The target was a GIY-YIG domain-containing protein from Roseivirga, possibly a single domain of it.

Target sequence: MHCVYILYSPSVNRYYVGETAFVSGRLEQHNTGFYKNASTKSASDWELFLEIECIDRSQALKVERFIKQQKSRKFIERLRSEPKIIEDILLRFS

Starting nanobody (VHH), numbered sequentially along the chain: QVQLQESGGGLVQAGGSLRLSCAASERTDSLYALGWFRQAPGREREFLAQIRPIFGFIYYAESVKDRTTISRDNAKNTVYLEMNNLNADDTGIYFCAASDDDDDDDDEITWYWGQGTQVTVSS

Folding the sequences together gives this model.
């Protein structure tokens, strides 16, 4: 199983979109600055905002790319508020 | 441009509570974000809490989340901050903030600031 994860930092008011097979480990690595060149190194208060389970890495990469391409905080917030949109995205990239 | 006016500051005893209000010149439900920040003497401005009115999300700084509440009254175009169990480290200028900016999720939010209200916690 592979996941698309979205993190949020209230201190810098930013969302981060990524994919991984291991969400809990990845969140800790972002908050400790493990990824020196990642955009998440600007803060240490990253919280999991949304996790989207995907069938495989291929679907996860497509979903991640689609979400990033919207370039919209409101769209990301809508995904959590309206789970049916997530279902539609998963079907599109199935 | 939205204009913001804070009120409710002053002297508070340690262990007490603060209750701040912020009147907005525009409808609060039409804004992207509303929030509260503070600035202690000699320190950078610190995020405390914010609301995203469109979908109702609320965020708190981890350091204060267990004793802080942000809320709003849409009929009065007002956002509130309540913080309990105050101590000397809570002394500072408290700012109301608003944004109408939902641009690219990689960019920081552009905030419009109130004038600030002083809160002083005595021991």
């Amino acid at each position: 199983m592979h996941c698309v994860y979205i993190l949020y930092s209230p201190s810098v008011n930013r969302y981060y979109v990524g994919e991984t097979a291991f969400v809990s480990g990845r969140l800790e690595q972002h908050n400790t600055g493990f990824y020196k060149n990642a955009s998440t190194k600007s803060a240490s208060d990253w919280e999991l905002f949304l996790e989207i389970e995907c069938i495989d890495r291929s679907q996860a990469l497509k979903v991640e790319r689609f979400i990033k391409q919207q370039k919209s905080r409101k769209f990301i917030e809508r995904l959590r508020s309206e789970p049916k949109i997530i279902e539609d995205i998963l079907l599109r990239f199935s | 441009q939205v204009q913001l006016q804070e009120s409710g500051g002053g002297l508070v005893q340690a262990g007490g509570s603060l209750r701040l209000s912020c009147a907005a010149s525009e409808r609060t439900d039409s804004l992207y974000a509303l929030g509260w920040f503070r600035q202690a003497p000699g320190r950078e401005r610190e995020f405390l809490a914010q609301i995203r009115p469109i979908f109702g999300f609320i965020y708190y700084a981890e350091s204060v989340k267990d004793r802080t509440t942000i809320s709003r009254d849409n009929a009065k175009n007002t956002v509130y901050l309540e913080m309990n169990n105050l101590n000397a480290d809570d002394t500072g200028i408290y700012f109301c903030a608003a944004s109408d900016d939902d641009d690219d999720d990689d960019d920081e939010i552009t905030w419009y600031w109130g004038q600030g209200t002083q809160v002083t916690v005595s021991s």

Every structure and outcome described here was computed, and nothing was measured in an experiment.

The first variant, Phe57Ile+Ile109Glu, was predicted to bind worse than the starting design. The binder's Phe57, in CDR2, had rested against target Phe49, Glu77 and Arg80, while Ile109, in CDR3, had touched target Asn13. The variant could not be placed reliably, so its new contacts were unknown. Giving up a flat ring and charging a hydrophobic position could each have cost packing. The starting design remained the baseline.

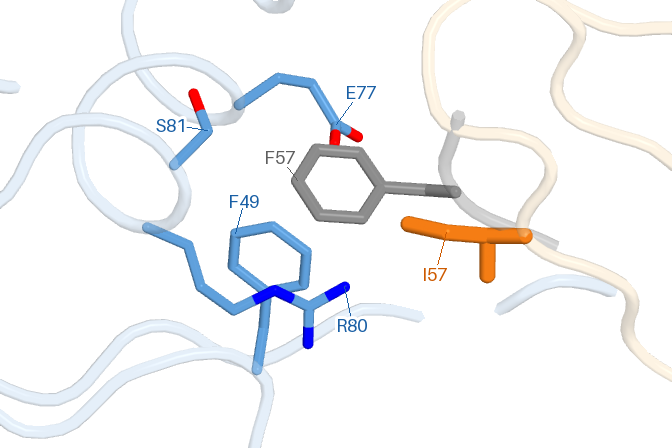
Phe57Ile near target Phe49, Glu77, Arg80 and Ser81, with the old side chain in gray, the new one in orange and target residues in blue. Only one of the repeated predictions is pictured each time, with dashes for its possible hydrogen bonds; only those that persist from model to model count as bonds in the text.

With Phe55Gln+Phe57His, predicted affinity fell. Phe55, also in CDR2, had lain along Glu77, Arg78 and Ser81 of a target helix, next to the patch covered by Phe57. No dependable pose emerged. Even charged residues such as arginine and glutamate have hydrocarbon stems, which the two phenyl rings may have covered better than their polar replacements could.

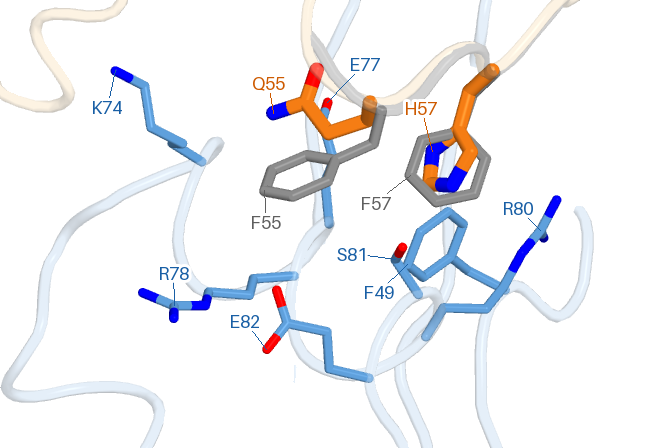
Phe55Gln+Phe57His laid onto the earlier pose, near target Phe49, Glu77, Arg78, Arg80 and Ser81.

Asp105Glu+Asp107Trp, in the acidic stretch of CDR3, was inferior by the score. Asp105 had packed against target Arg73, and Asp107 had shared a backbone hydrogen bond with it. The variant's placement was uncertain, but a bulky tryptophan and one less negative charge may have suited this basic surface poorly.

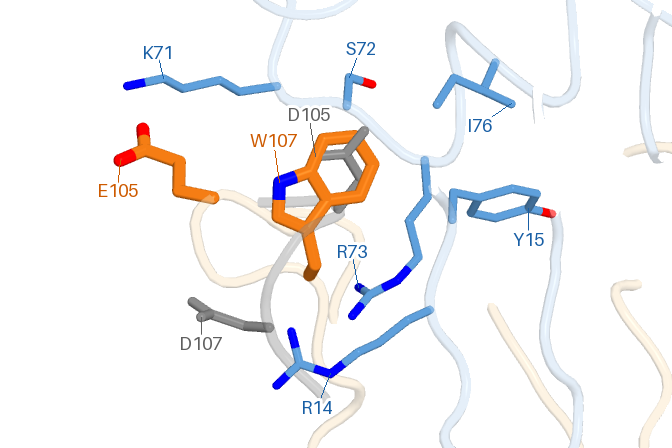
Asp105Glu+Asp107Trp near target Arg14, Lys71, Ser72 and Arg73.

The modelled interaction got weaker with Tyr32Asn+Phe55Ser. Tyr32, in CDR1, had leaned on target Arg73 and Glu77 and hydrogen-bonded to the latter, and Phe55 had covered the same helix farther along. No convincing complex was found. Two small polar residues probably offered too little surface to replace the rings, although their separate effects could not be told apart.

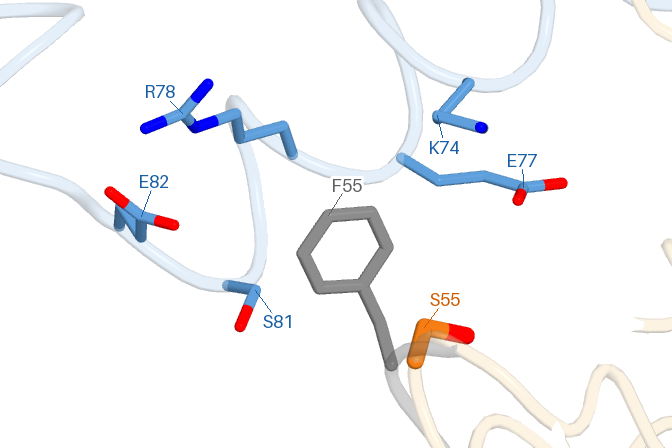
Phe55Ser laid onto the earlier pose, near target Glu77, Arg78 and Ser81.

Phe55Trp+Ile109Asp was predicted to be damaging, and left the binder without a well-defined pose. Tryptophan kept an aromatic group at the position facing target Glu77, Arg78 and Ser81, but enlarged it. Aspartate replaced the hydrophobic contact with target Asn13 by a short, charged side chain. Either change might have been responsible.

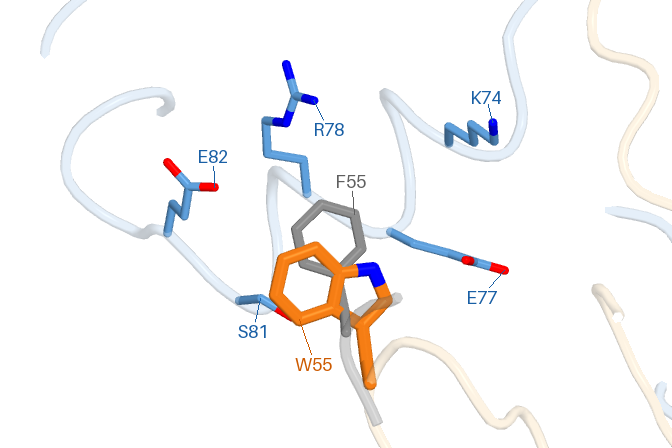
Phe55Trp near target Glu77, Arg78, Ser81 and Glu82.

Tyr32Phe+Tyr59Ser lowered predicted affinity. The first mutation removed the hydroxyl available to bond with target Glu77. The second removed a CDR2 ring that had packed on target Tyr8 and Pro10 and hydrogen-bonded to Tyr15. Serine was probably too short to do the same work, though the pose was too uncertain to show this. The baseline was still the starting design.

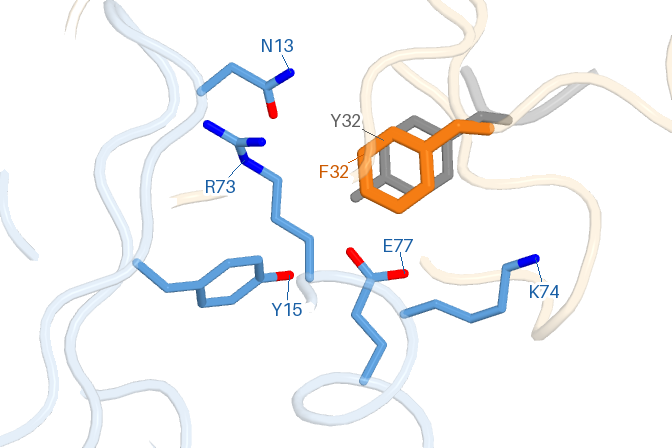
Tyr32Phe near target Arg73, Lys74 and Glu77.

Phe55Tyr+Phe57Trp was predicted to bind better and became the new baseline. Tyr55 kept the contacts with target Glu77 and Ser81 but not Arg78, while Trp57 met the same Phe49, Glu77 and Arg80 as before. The broader indole may have covered that patch more fully, although neither mutation was made alone. Elsewhere, the binder's Gln50 gained a hydrogen bond to the backbone of target Pro10, and Glu108 reached target Arg14. A backbone hydrogen bond with target Arg73 passed from Asp104 to Asp105.

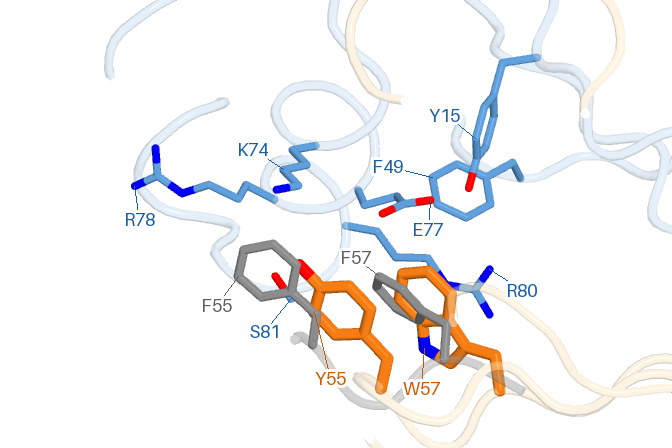
Phe55Tyr+Phe57Trp near target Phe49, Glu77, Arg80 and Ser81.

Predicted affinity dropped sharply with Ile109Leu+Trp111Ile. In the baseline, Ile109 had touched target Asn13 and Arg73, and Trp111, also in CDR3, had packed on Asn13 and hydrogen-bonded to the backbone of target Ser11. The variant had no trustworthy pose. Losing the tryptophan was the more drastic chemical change, since isoleucine has neither its broad face nor its side-chain hydrogen-bond donor.

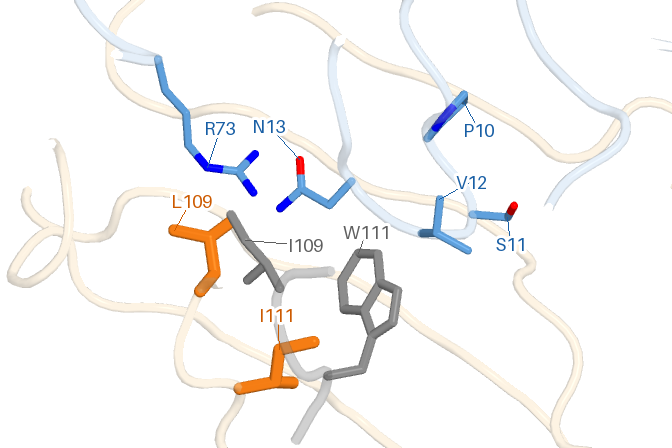
Ile109Leu+Trp111Ile near target Ser11, Val12, Asn13 and Arg73.

Ile109Asp on its own was predicted to bind worse. Where isoleucine had packed against target Asn13 and Arg73, aspartate only grazed Val12 and Asn13. The binder's Asp103 gained contact with target Ser72, but Gln50 lost its hydrogen bond to Asn13, and Asp105 and Asp107 lost their backbone bonds with Arg73. A nearby arginine evidently did not make an acid useful here, perhaps because hydrophobic bulk helped seat the loop.

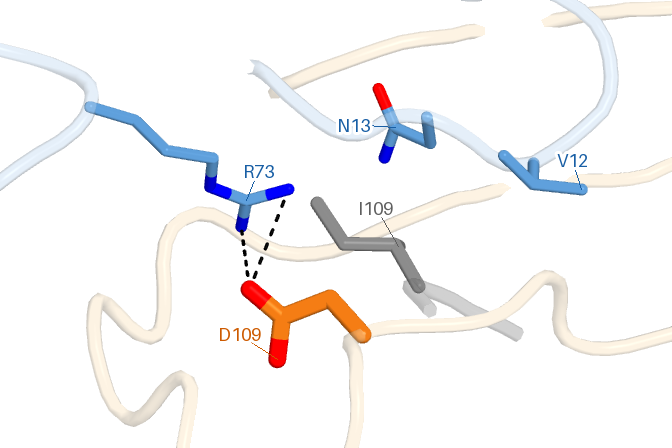
Ile109Asp near target Val12, Asn13 and Arg73.

Tyr55Phe+Asp107Thr was far inferior by the score, with no reliable placement of the binder. It stripped the hydroxyl from the ring lying on target Glu77 and Ser81, and neutralized a residue that had a backbone hydrogen bond with target Arg73. Phenylalanine had been compatible with the starting pose, which cast some suspicion on Asp107Thr, but the old contacts did not explain so large a loss.

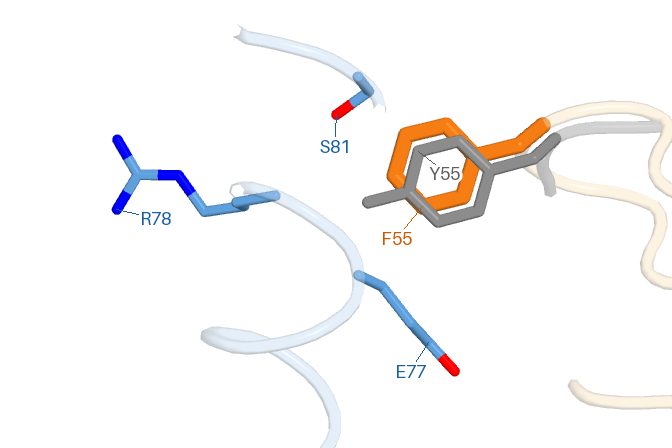
Tyr55Phe near target Glu77, Arg78 and Ser81.

Tyr55Val weakened the modelled interaction. Valine kept contact with target Glu77 and picked up Phe49, but no longer touched Ser81. The binder's Gln50 lost its hydrogen bonds to target Tyr8 and Asn13. In CDR3, Asp102 gained packing on target Lys74, and backbone bonding with Arg73 moved from Asp105 to Asp103 and Asp106. Hydrophobicity alone seemed insufficient at position 55, where the reach of the tyrosine may have mattered.

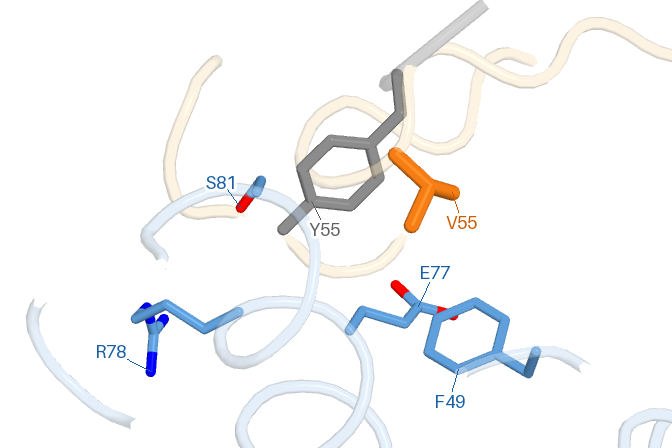
Tyr55Val near target Phe49, Glu77 and Ser81.

Trp57Phe+Ile109Glu was predicted to be damaging. Phe57 retained the tryptophan's partners, target Phe49, Glu77 and Arg80, and Glu109 formed a hydrogen bond with target Asn13 and a salt bridge with Arg73. However, the pose shifted. The binder's Tyr32 reached target Lys74, and Tyr55 reached Arg78 and Glu82, while framework Phe47 left target Ser11 and Gln50 lost its bonds to Tyr8 and the Pro10 backbone. The new polar contacts apparently did not make up for the smaller ring or the altered seating. The baseline stayed as it was.

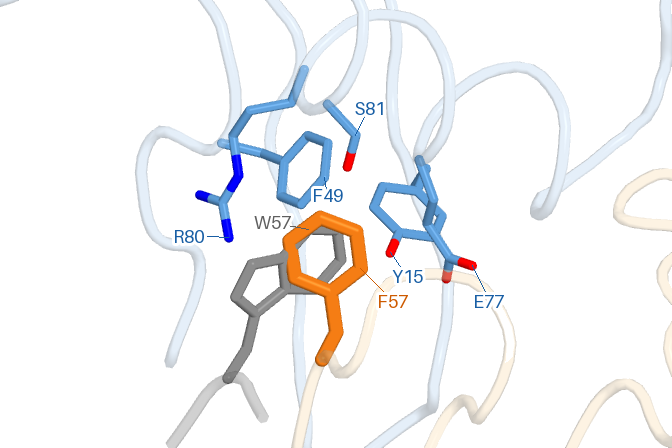
Trp57Phe near target Phe49, Glu77 and Arg80.

Predicted affinity rose with Asp101Asn+Ile109Leu, and both CDR3 mutations joined the baseline. Asp101 had formed a salt bridge with target Lys74, whereas Asn101 had no persistent target contact. Leu109 preserved the packing on target Asn13 and Arg73 and added a main-chain hydrogen bond with Val12. Leucine may have let the backbone settle closer, or one less charge may have eased repulsion within the acidic loop. The result also suggested that Trp111Ile had been the costly part of the earlier variant containing Leu109.

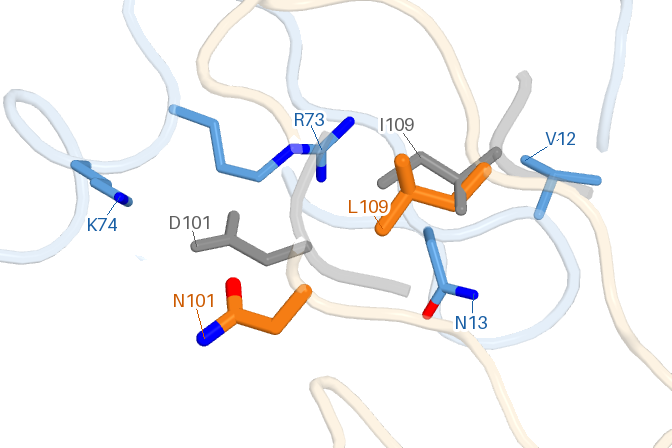
Asp101Asn+Ile109Leu near target Val12, Asn13, Arg73 and Lys74.

Trp57Ile was predicted to bind far worse. The indole had covered target Phe49, Glu77 and Arg80, and without it no credible pose was found. As a lone mutation, this was direct evidence of the position's importance in the model. A flat ring can lie against a phenylalanine and along an arginine, which a smaller, branched side chain probably could not reproduce.

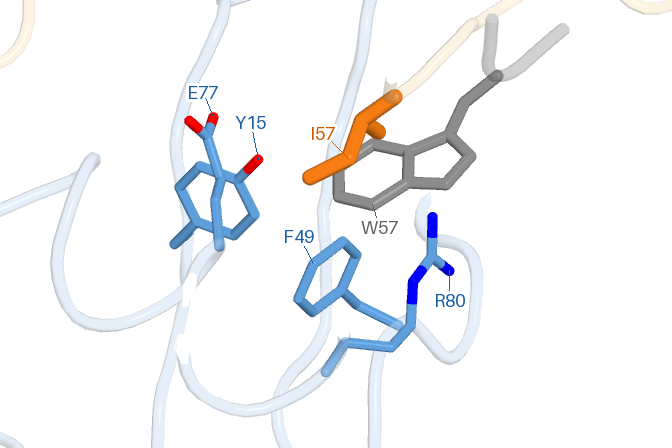
Trp57Ile near target Tyr15, Phe49, Glu77 and Arg80.

With Asp104Ile+Asp105Glu, the modelled interaction got much weaker. Asp104 had packed on target Ser72 and Lys74 and hydrogen-bonded to Ser72 and the backbone of Arg73 and Lys74. Ile104 instead packed on Lys71, Ser72 and Arg73, with a main-chain bond to Lys71. Glu105 traded a backbone bond with Arg73 for a salt bridge to Lys71. Contacts of the binder's Tyr32, Gln50 and Arg52 also changed. Aspartate is well suited to capping exposed backbone NH groups at the start of a helix, and losing that arrangement may have outweighed the new contacts.

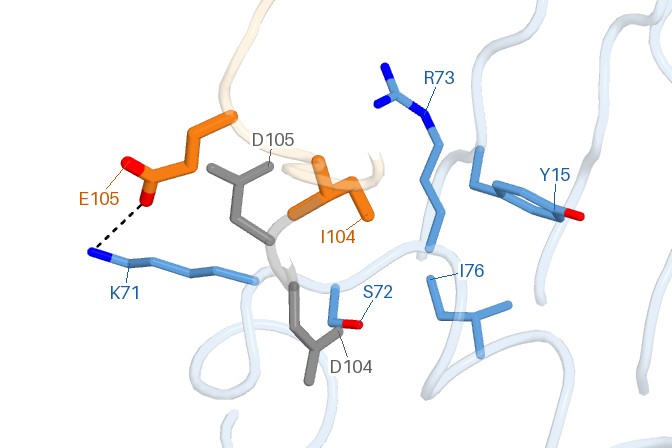
Asp104Ile+Asp105Glu near target Lys71, Ser72 and Arg73, with the old binder laid onto the new pose.

Arg52Trp+Tyr55Asn caused a large fall in predicted affinity. Arg52, in CDR2, had linked two parts of the target through a hydrogen bond to Tyr15 on a strand and a salt bridge to Glu77 on the helix. Tryptophan could not supply that charge, and asparagine removed the ring lying on Glu77 and Ser81. The pose was unresolved, and either loss could have contributed.

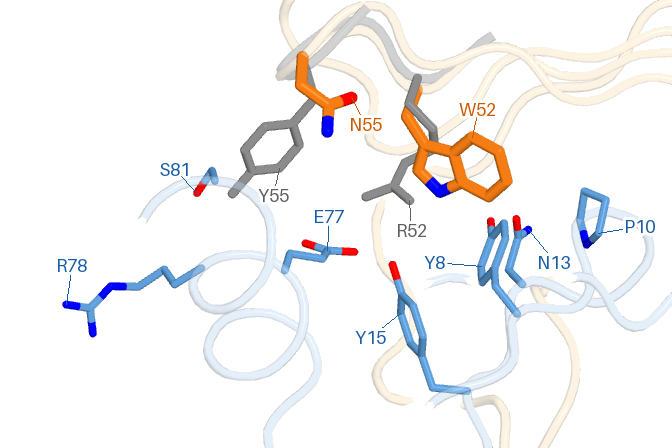
Arg52Trp+Tyr55Asn laid onto the earlier pose, near target Tyr15, Glu77 and Ser81.

Tyr32Leu was predicted to be advantageous and was carried forward. Tyrosine had packed on target Asn13 and Arg73 and hydrogen-bonded to Arg73 and Glu77, whereas leucine simply packed against target Lys74. The binder's Arg52 exchanged its bond to target Tyr15 for bonds to Tyr8 and Asn13, and also packed on Tyr8. Meanwhile, Gln50 lost its packing on target Pro10 and its bond to Asn13. The tyrosine's hydrogen bonds were therefore dispensable in the model, and a smaller hydrophobic residue may have given Arg52 room to settle.

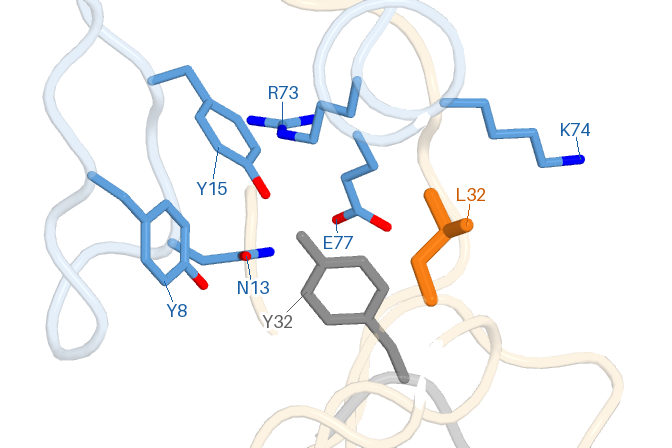
Tyr32Leu near target Asn13, Arg73, Lys74 and Glu77.

The best design combined Tyr32Leu+Phe55Tyr+Phe57Trp+Asp101Asn+Ile109Leu. It was predicted to bind far better than the starting nanobody, with moderate confidence in the modelled interface.

Final sequence: QVQLQESGGGLVQAGGSLRLSCAASERTDSLLALGWFRQAPGREREFLAQIRPIYGWIYYAESVKDRTTISRDNAKNTVYLEMNNLNADDTGIYFCAASDNDDDDDDELTWYWGQGTQVTVSS

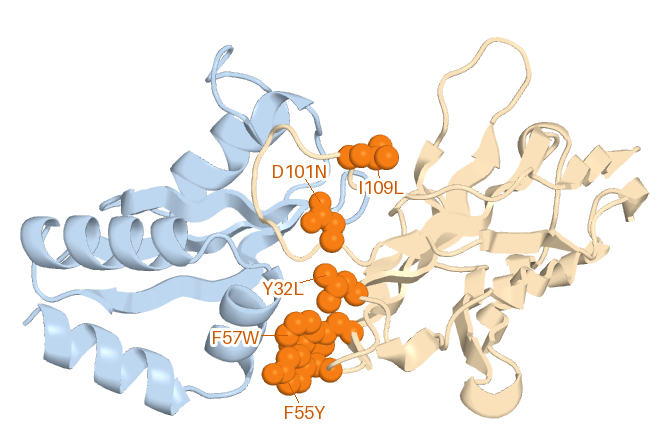
The final complex, with the target in pale blue, the binder in pale orange and side chains that differ from the start as orange spheres.

Against this target, the predictions favored aromatic CDR2 residues over the helix: tryptophan at 57 on target Phe49, Glu77 and Arg80, and tyrosine at 55 on Glu77 and Ser81. At 32 they preferred leucine, packed against target Lys74. The binder's Arg52 supplied a positive charge for target Glu77 and hydrogen bonds to Tyr8 and Asn13. Around target Tyr8 to Asn13, the best design retained Phe47, Gln50, Tyr59, Ser99 and Trp111, though none of these was tested alone.

In CDR3, the predictions favored keeping the aspartates that faced target Lys71 to Lys74, where Asp102 bonded to Ser72 and the helix backbone in the final model. Position 101 accepted a neutral asparagine, which ended with a backbone bond to target Arg73. Position 109 did best with an aliphatic residue, even though Leu109 was not among the final contacts. The changes to avoid were small aliphatic residues at 55 or 57, acids at 109 and, on the evidence of paired mutations, replacing Arg52, Tyr59, Asp104, Asp107 or Trp111. A new salt bridge was no guarantee of higher predicted affinity when the surrounding contacts rearranged.